Mutating a minibinder against an RloB domain-containing protein

Target, an RloB domain-containing protein from Mycetocola tolaasinivorans: MSPRRAPRDADDALRRGVDRRPVRATFRVYVEGRVTEVAYIDALRQAAHLASSTSVRVMIGESGAVPLALVEAARRDRHRIRGGVDQFWCVFDVESPLRHPHLRRAIALAEANDIRVAVSNPCFELWLILHHRDHGAHLSTREAVRIRRQLDGAGGKGLNPDTYMRSRDDAVKRAHTLRRRHQSNGTVFPEDNPGSSVDRFVVALSEAGWA

Starting binder: MSEEDKEEIERLEDEAFEEEEEFVRRMKRLAAQVPKNPEEEEKQIAQYFKMYREHKKKLAEFDEKIEEVFRRR

Co-folded model of the target and the binder:
């Protein structure tokens, strides 16, 4: 959103109080609440340069929420909370072998409401795997979870922030490689397994902060 | 982590894969039931979400057990 604000009034005075702090780009991120998602995003917002330049608020969807429900929650908040949030994001999975319902509708609704999406196919663990190595073979959700545990030697609560923060630029490059390969093959969402656009969320945080 | 712990984790992963396979079979059986009217379609959709929630709960239970094995260190 633009840093420029509407005319001054009582509400502007309150917003000016918030604006007196060091300028930090404000992100509101809606997630299903996987342990690994929460742990990874927590690591991002605590990274030294990002912590000083961004404010990330994580919203966990209701139990059993599918992607469309998550985007609808974000849309309602975006209309209710005018101003004070620079970017709205939804993070969700495609799933495999059985996909979430209404995936295309969730994407369309997000786009219509200026809500950005970070989608992982089949799931967030694919994005984590890309921090360790390339992976181009088709994956089910359970395969991705198993591989990630093997690579870390740890459960989701034991995710090591330093490992992931140190390797996030590599993961961005590997996500780009997968995306370009799908483009070359004519493979489009939601058939683009494996892949992730969580790289776009990570880059957005970095660019917003310039720190 | 002990070799016994690694074997326990692999057993739990295998059980989670088995649950995933059973879930897929259950969903295929549900999908094969062609609803005769909108009321039956609504019931089928409700059953889908109920089964999906139960499936995710079972997977979460396996994941919690695996987390516990890692915590024993």
């Amino acid at each position: 959103m633009s840093p420029r604000r509407a005319p001054r009034d009582a509400d502007d005075a309150l917003r000016r109080g918030v604006d007196r702090r060091p300028v930090r780009a404000t992100f509101r991120v809606y997630v299903e609440g996987r342990v690994t998602e929460v742990a990874y995003i927590d690591a991002l917002r605590q990274a030294a340069h990002l912590a000083s330049s961004t404010s990330v608020r994580v919203m966990i969807g209701e139990s059993g929420a599918v992607p469309l429900a998550l985007v609808e929650a974000a849309r309602r908040d975006r209309h209710r909370i005018r101003g004070g949030v620079d970017q709205f994001w939804c993070v969700f999975d495609v799933e495999s072998p059985l996909r979430h319902p209404h995936l295309r509708r969730a994407i369309a609704l997000a786009e219509a409401n200026d809500i950005r999406v970070a989608v992982s196919n089949p799931c967030f663990e694919l994005w984590l795997i890309l921090h360790h190595r390339d992976h181009g073979a088709h994956l089910s959700t359970r395969e991705a979870v198993r591989i990630r545990r093997q690579l870390d030697g740890a459960g989701g609560k034991g995710l090591n922030p330093d490992t992931y923060m140190r390797s996030r630029d590599d993961a961005v490059k590997r996500a780009h490689t997968l995306r370009r390969r799908h483009q070359s093959n004519g493979t489009v969402f939601p058939e683009d397994n494996p892949g992730s656009s969580v790289d776009r969320f990570v880059v957005a945080l970095s660019e917003a902060g310039w720190a | 982590m002990s070799e016994e712990d690694k074997e326990e984790i692999e057993r739990l992963e295998d059980e989670a894969f088995e649950e995933e396979e059973e879930f897929v079979r259950r969903m295929k059986r549900l999908a094969a039931q062609v609803p005769k009217n909108p009321e039956e379609e609504e019931k089928q959709i409700a059953q889908y979400f109920k089964m999906y929630r139960e499936h995710k709960k079972k997977l979460a239970e396996f994941d919690e057990k695996i987390e516990e094995v890692f915590r024993r260190r």

None of these binders has been made or tested; all structures and binding effects are predictions.

1. Is L59→P/R71→Q an upgrade on the starting binder, our initial reference? No, a large predicted downgrade. In the reference, binder L59 rests against target R142, and binder R71 sits near the like-charged target K157. The variant cannot be placed reliably on the target. Proline probably disrupts helix 2, though its effect is not isolated.

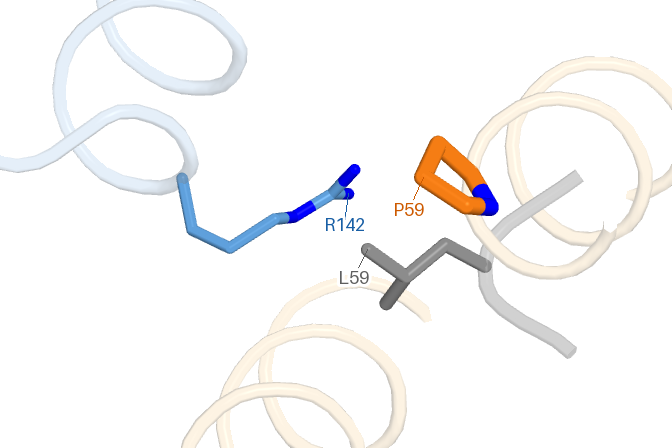
L59→P near target R142, with the variant overlaid on the earlier pose (old side chain gray, new orange, target residues blue). Only one of the repeated predictions is pictured each time, with dashes for its possible hydrogen bonds; some don't hold up in repeat predictions, and the text doesn't count them.

2. How does Y52→R/E67→D stack up against the reference? Far ahead in predicted binding, so it becomes the reference. Binder R52 keeps tyrosine's hydrogen bond to target H100 and adds one to the backbone of target G64. The shorter D67 holds target G155 and G156 but releases K157. Binder K56 also ceases to sit near target R34, possibly easing repulsion.

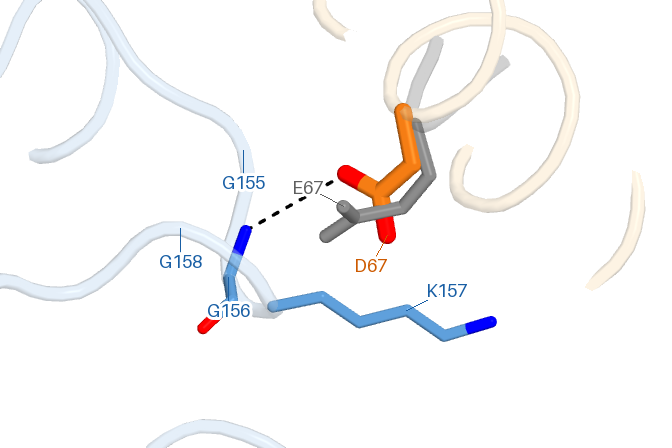
E67→D beside target G155, G156 and K157.

3. Does E15→K/V24→A/M27→G/F49→L bind less or more avidly than the reference? More avidly, by prediction, and all four mutations carry forward. The smaller A24 shifts from target L98 to P97, while G27 nearly lets go of L98. Binder position 49 remains marginal, and 15 has no lasting contact. Trimming helix 1 may let it settle differently, since binder E20 gains hydrogen bonds to target S140 and T141, although salt bridges to target R146 disappear.

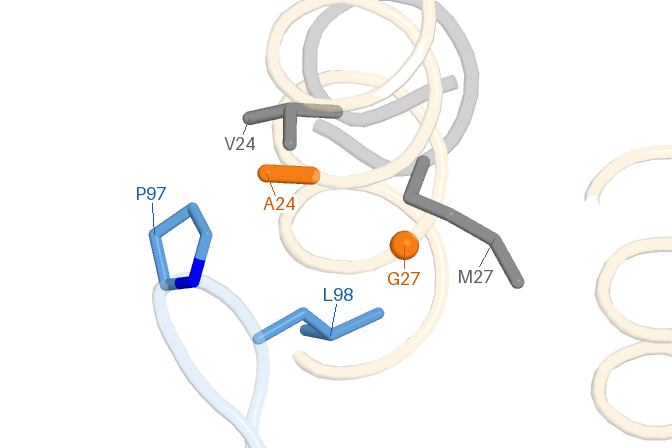
V24→A/M27→G beside target P97 and L98.

4. What is the expected effect of F17→W/E41→K/I66→V/F70→Y? It is expected to diminish binding greatly, and no dependable complex emerges. In the reference, binder F17, I66 and F70 lie along the target's R142–G155 stretch, while binder E41 bonds to target H102 and R105. Reversing that acid's charge is one plausible cause.

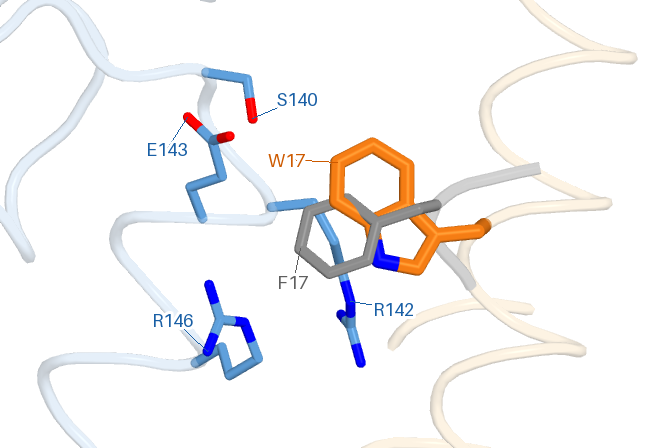
F17→W beside target R142, E143 and R146.

5. Is A24→V/G27→M/R52→Y/D67→E an upgrade? No, restoring these starting residues is a steep predicted downgrade. Binder M27 and E67 regain packing against the target, but Y52 replaces arginine's salt bridges to target E32 and E95 with a hydrogen bond to E95. Binder E20 also loses its hydrogen bonds, perhaps because the added bulk displaces helix 1.

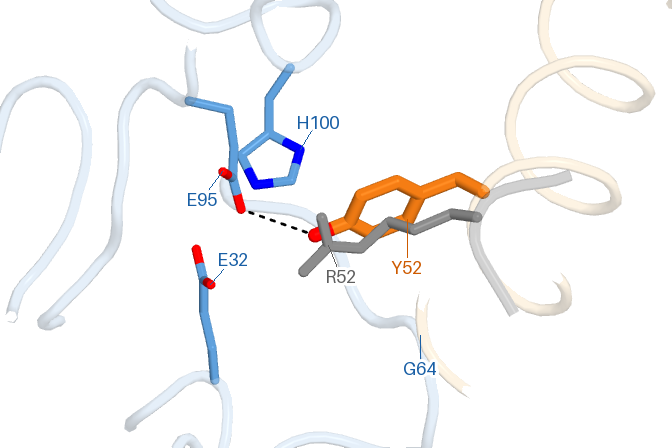
R52→Y among target E32, E95 and H100.

6. How does L49→V/F70→Y compare with the reference? Ahead in modelled binding, making it the new reference. Binder V49 settles against target G64, which leucine only grazed. Binder Y70 extends phenylalanine's contact with target G155 to R149, G153 and A154, so a polar-tipped ring may suit this loop. Binder I45, Y48 and R53 gain contacts too, and neither mutation can take sole credit.

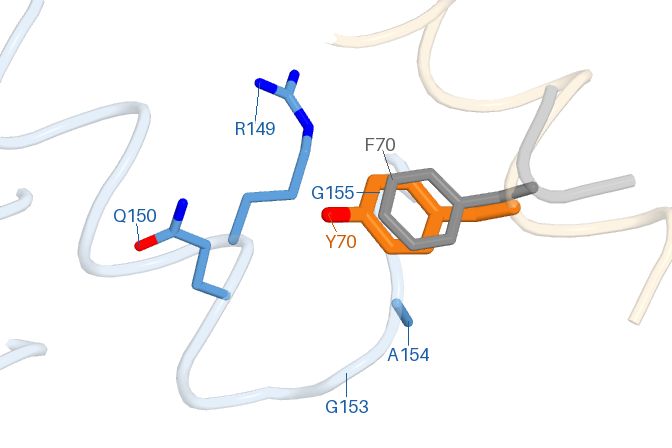
F70→Y beside target R149, G153, A154 and G155.

7. Would F17→W/E20→H bind less or more avidly? Less avidly, the prediction says. Binder W17 retains target R142 and E143 but loses R146. Binder H20 still touches target R142, but lacks glutamate's packing with P97 and its hydrogen bonds to S140 and the neighboring backbone. The bulkier side chains may fit poorly at the start of this target helix.

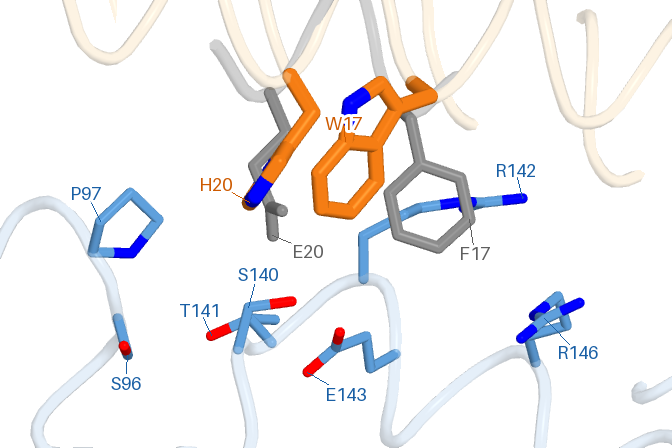
F17→W/E20→H near target P97, S140, R142 and R146.

8. What should we expect from E13→R/F17→Y/E20→Q/F23→H? Sharply diminished predicted binding, with no trustworthy bound arrangement. In the reference, binder E13 pairs with target R142 and R149, so an arginine there probably meets repulsion. The other mutations alter E20's hydrogen-bonding group and make the binder's rings against target R146 and L98 more polar, which may contribute.

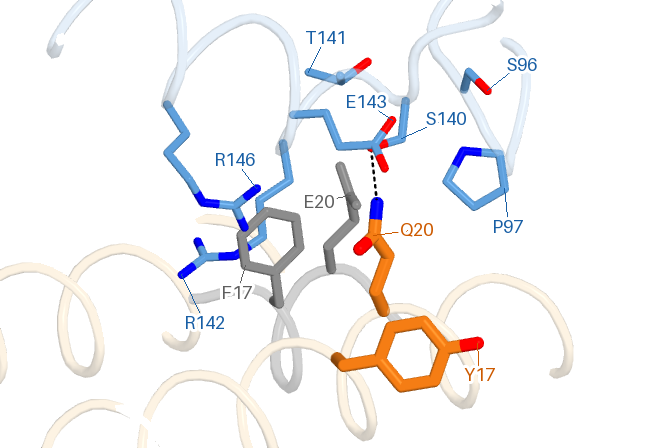
F17→Y/E20→Q near target S140, R142 and R146.

9. Is E20→T/F23→L an upgrade? No, a predicted downgrade. Binder L23 preserves the contact with target L98, but T20 only brushes target P97 and R142, apparently too short for glutamate's hydrogen bonds. Binder R52 also rearranges and gives up its salt bridge to target E32, so the cost may be spread across the interface.

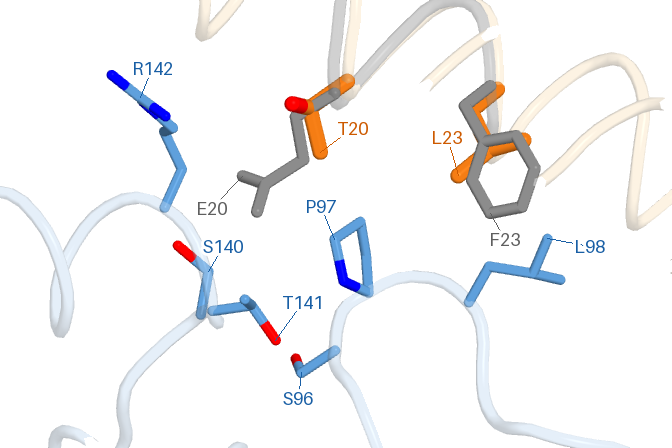
E20→T/F23→L near target P97, L98 and R142.

10. Where does R53→L/I66→K stand against the reference? Far behind in computed binding. Binder L53 still lies against target S63 but cannot make arginine's hydrogen bond to its backbone. Binder K66 abandons isoleucine's packing with target R149, and binder E13 loses its salt bridges. A positive charge beside the target's arginines plausibly unsettles that patch.

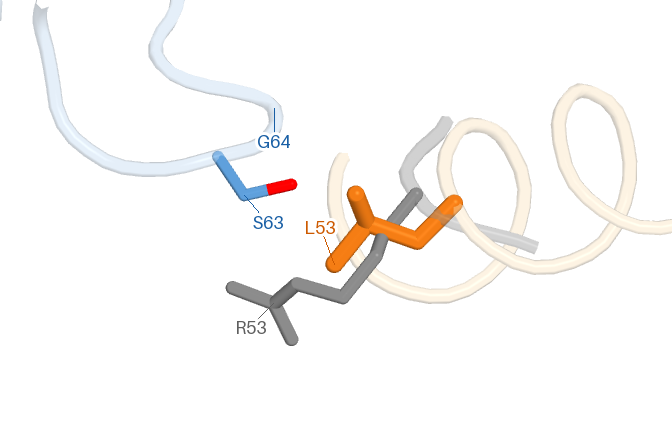
R53→L beside target S63 and G64.

11. Is R53→G/D63→S a less or more avid binder? Much less avid, by prediction, and its placement on the target is uncertain. The mutations remove the side chain that bonds to target S63 and an acid that bridges target R142 and R149. Lost charge pairing may be responsible, and glycine may also loosen helix 2.

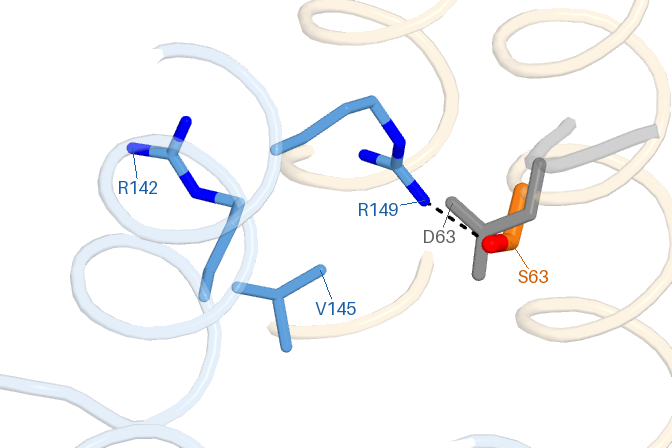
D63→S beside target R142, V145 and R149.

12. How is E20→G/V49→P/R52→W/E64→S expected to affect binding? It is expected to weaken it severely. Binder W52 spreads over target V66 and the E95–H100 loop but forfeits arginine's salt bridges. Binder G20 and S64 make no stable contact, P49 only skims target G64, and binder F17 loses its packing. Glycine and proline could also destabilize both helices.

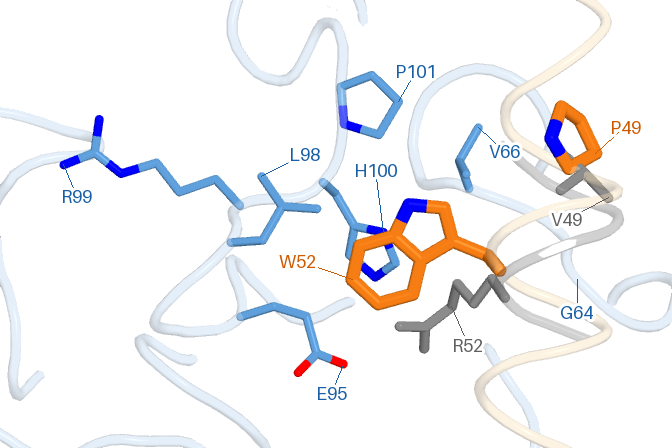
V49→P/R52→W near target G64, V66, E95 and H100.

13. Is K28→R/R52→Y an upgrade? No, more of a predicted sidegrade, so the reference stays. Binder position 28 hardly reaches target P97 and L98 either way. Binder Y52 trades salt bridges to target E32 and E95 for hydrogen bonds and retains packing with G64 and H100. Here, a positive charge seems dispensable if polar contacts survive.

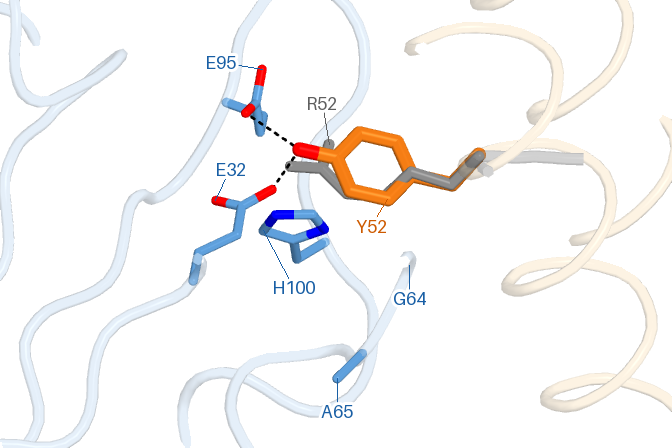
R52→Y among target E32, G64, E95 and H100.

14. How does A24→G/Y48→E stack up? Far behind the reference in predicted binding. Binder G24 loses alanine's contact with target P97. Binder Y48 lies across target V66, H100 and P101 and hydrogen-bonds to H100, whereas E48 touches only P101. Binder E41 also detaches from target H102 and R105, suggesting that the ring supports this end of the interface.

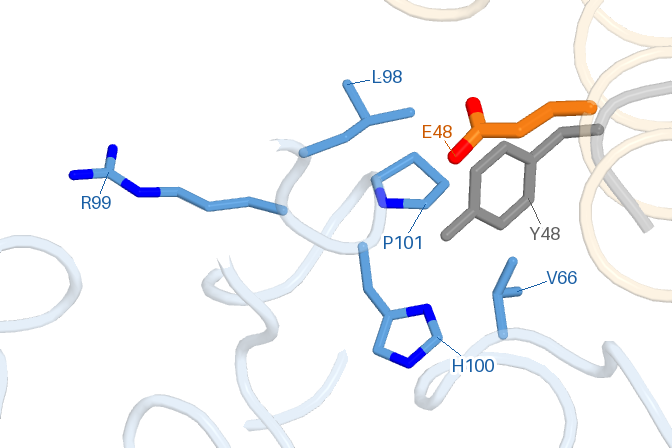
Y48→E beside target V66, H100 and P101.

15. Does E20→A/E21→D bind less or more avidly? About equally avidly, as modelled, and the reference is unchanged. Binder A20 loses glutamate's hydrogen bonds to target S140, T141 and R142, while D21 gives up a faint contact with target P97. The contacts do not explain this tolerance, which cautions against blaming earlier losses on position 20 alone.

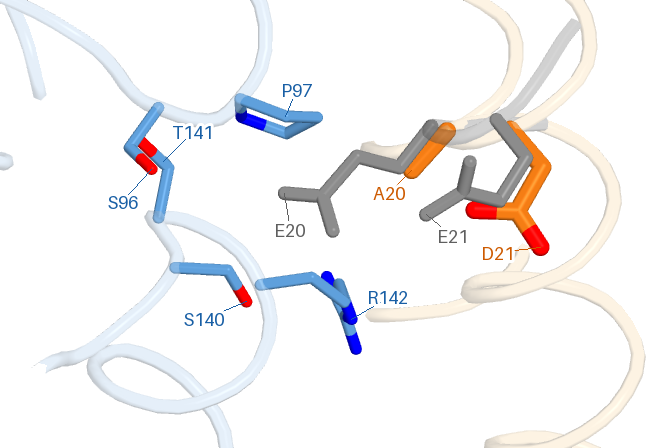
E20→A/E21→D near target P97, S140 and R142.

16. What is the expected effect of E13→L/K56→S? Binding is expected to fall steeply, and no convincing complex forms. Binder E13 pairs with target R142 and R149 in the reference, and binder K56 with target E32. Neutral replacements cannot supply these salt bridges, a likely cause, though their separate costs are unknown.

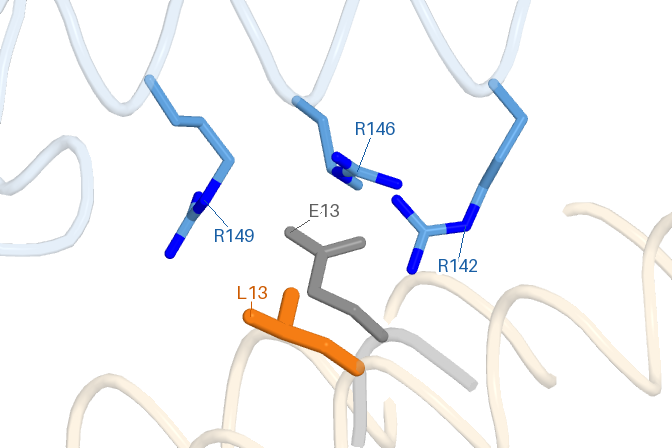
E13→L beside target R142, R146 and R149.

17. Is A16→N/V49→A an upgrade? No, a predicted downgrade. Binder N16 touches target R142 as alanine did, but A49 scarcely reaches valine's partner, target G64. Binder L59 gains contact with R142 while binder E20 loses its hydrogen bonds. Thinner packing or a shift in helix 1 could account for the decline.

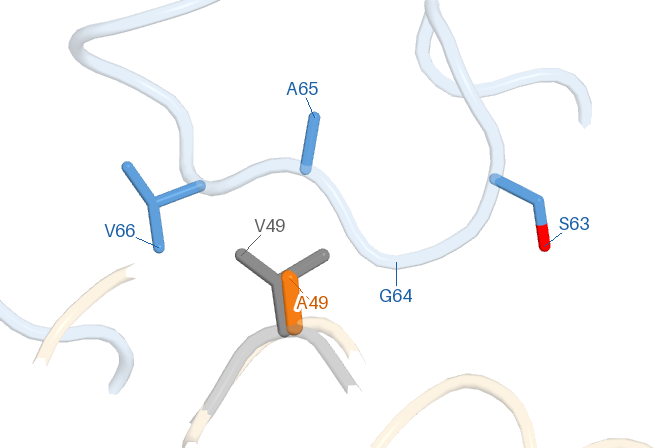
V49→A beside target S63, G64 and V66.

The best design overall is variant 6, predicted to bind far better than the start. It carries E15→K/V24→A/M27→G/F49→V/Y52→R/E67→D/F70→Y.

Final binder: MSEEDKEEIERLEDKAFEEEEEFARRGKRLAAQVPKNPEEEEKQIAQYVKMRREHKKKLAEFDEKIDEVYRRR

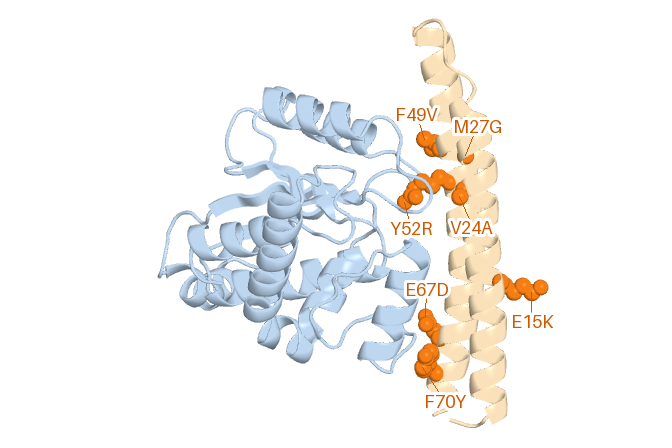
The final complex, with the target pale blue, the binder pale orange and side chains changed from the start as orange spheres.

What does this target want from a binder? The predictions favor acids at binder positions 13, 63 and 67, facing the target's R142 and R149 patch. Packing surrounds them: binder F17 against target R142, E143 and R146, binder I66 against R149, and binder Y70 along the target's G153–G155 loop. Near target P97 and L98, they favor hydrophobic F23 alongside the binder's small A24 and G27.

Along helix 2, the favored design sets acidic E41 against target H102 and R105, aromatic Y48 against H100, and compact V49 against G64. Binder R52 and K56 meet the target's acids, and binder R53 bonds to the backbone of target S63. Tyrosine at 52 and alanine at 20 each appear tolerable.

The predictions discourage positive charges facing the target's arginines, removal of the binder's main salt bridges, loss of the ring at 48, and proline within helix 2. Because every variant combines mutations, these preferences for individual positions remain inferences.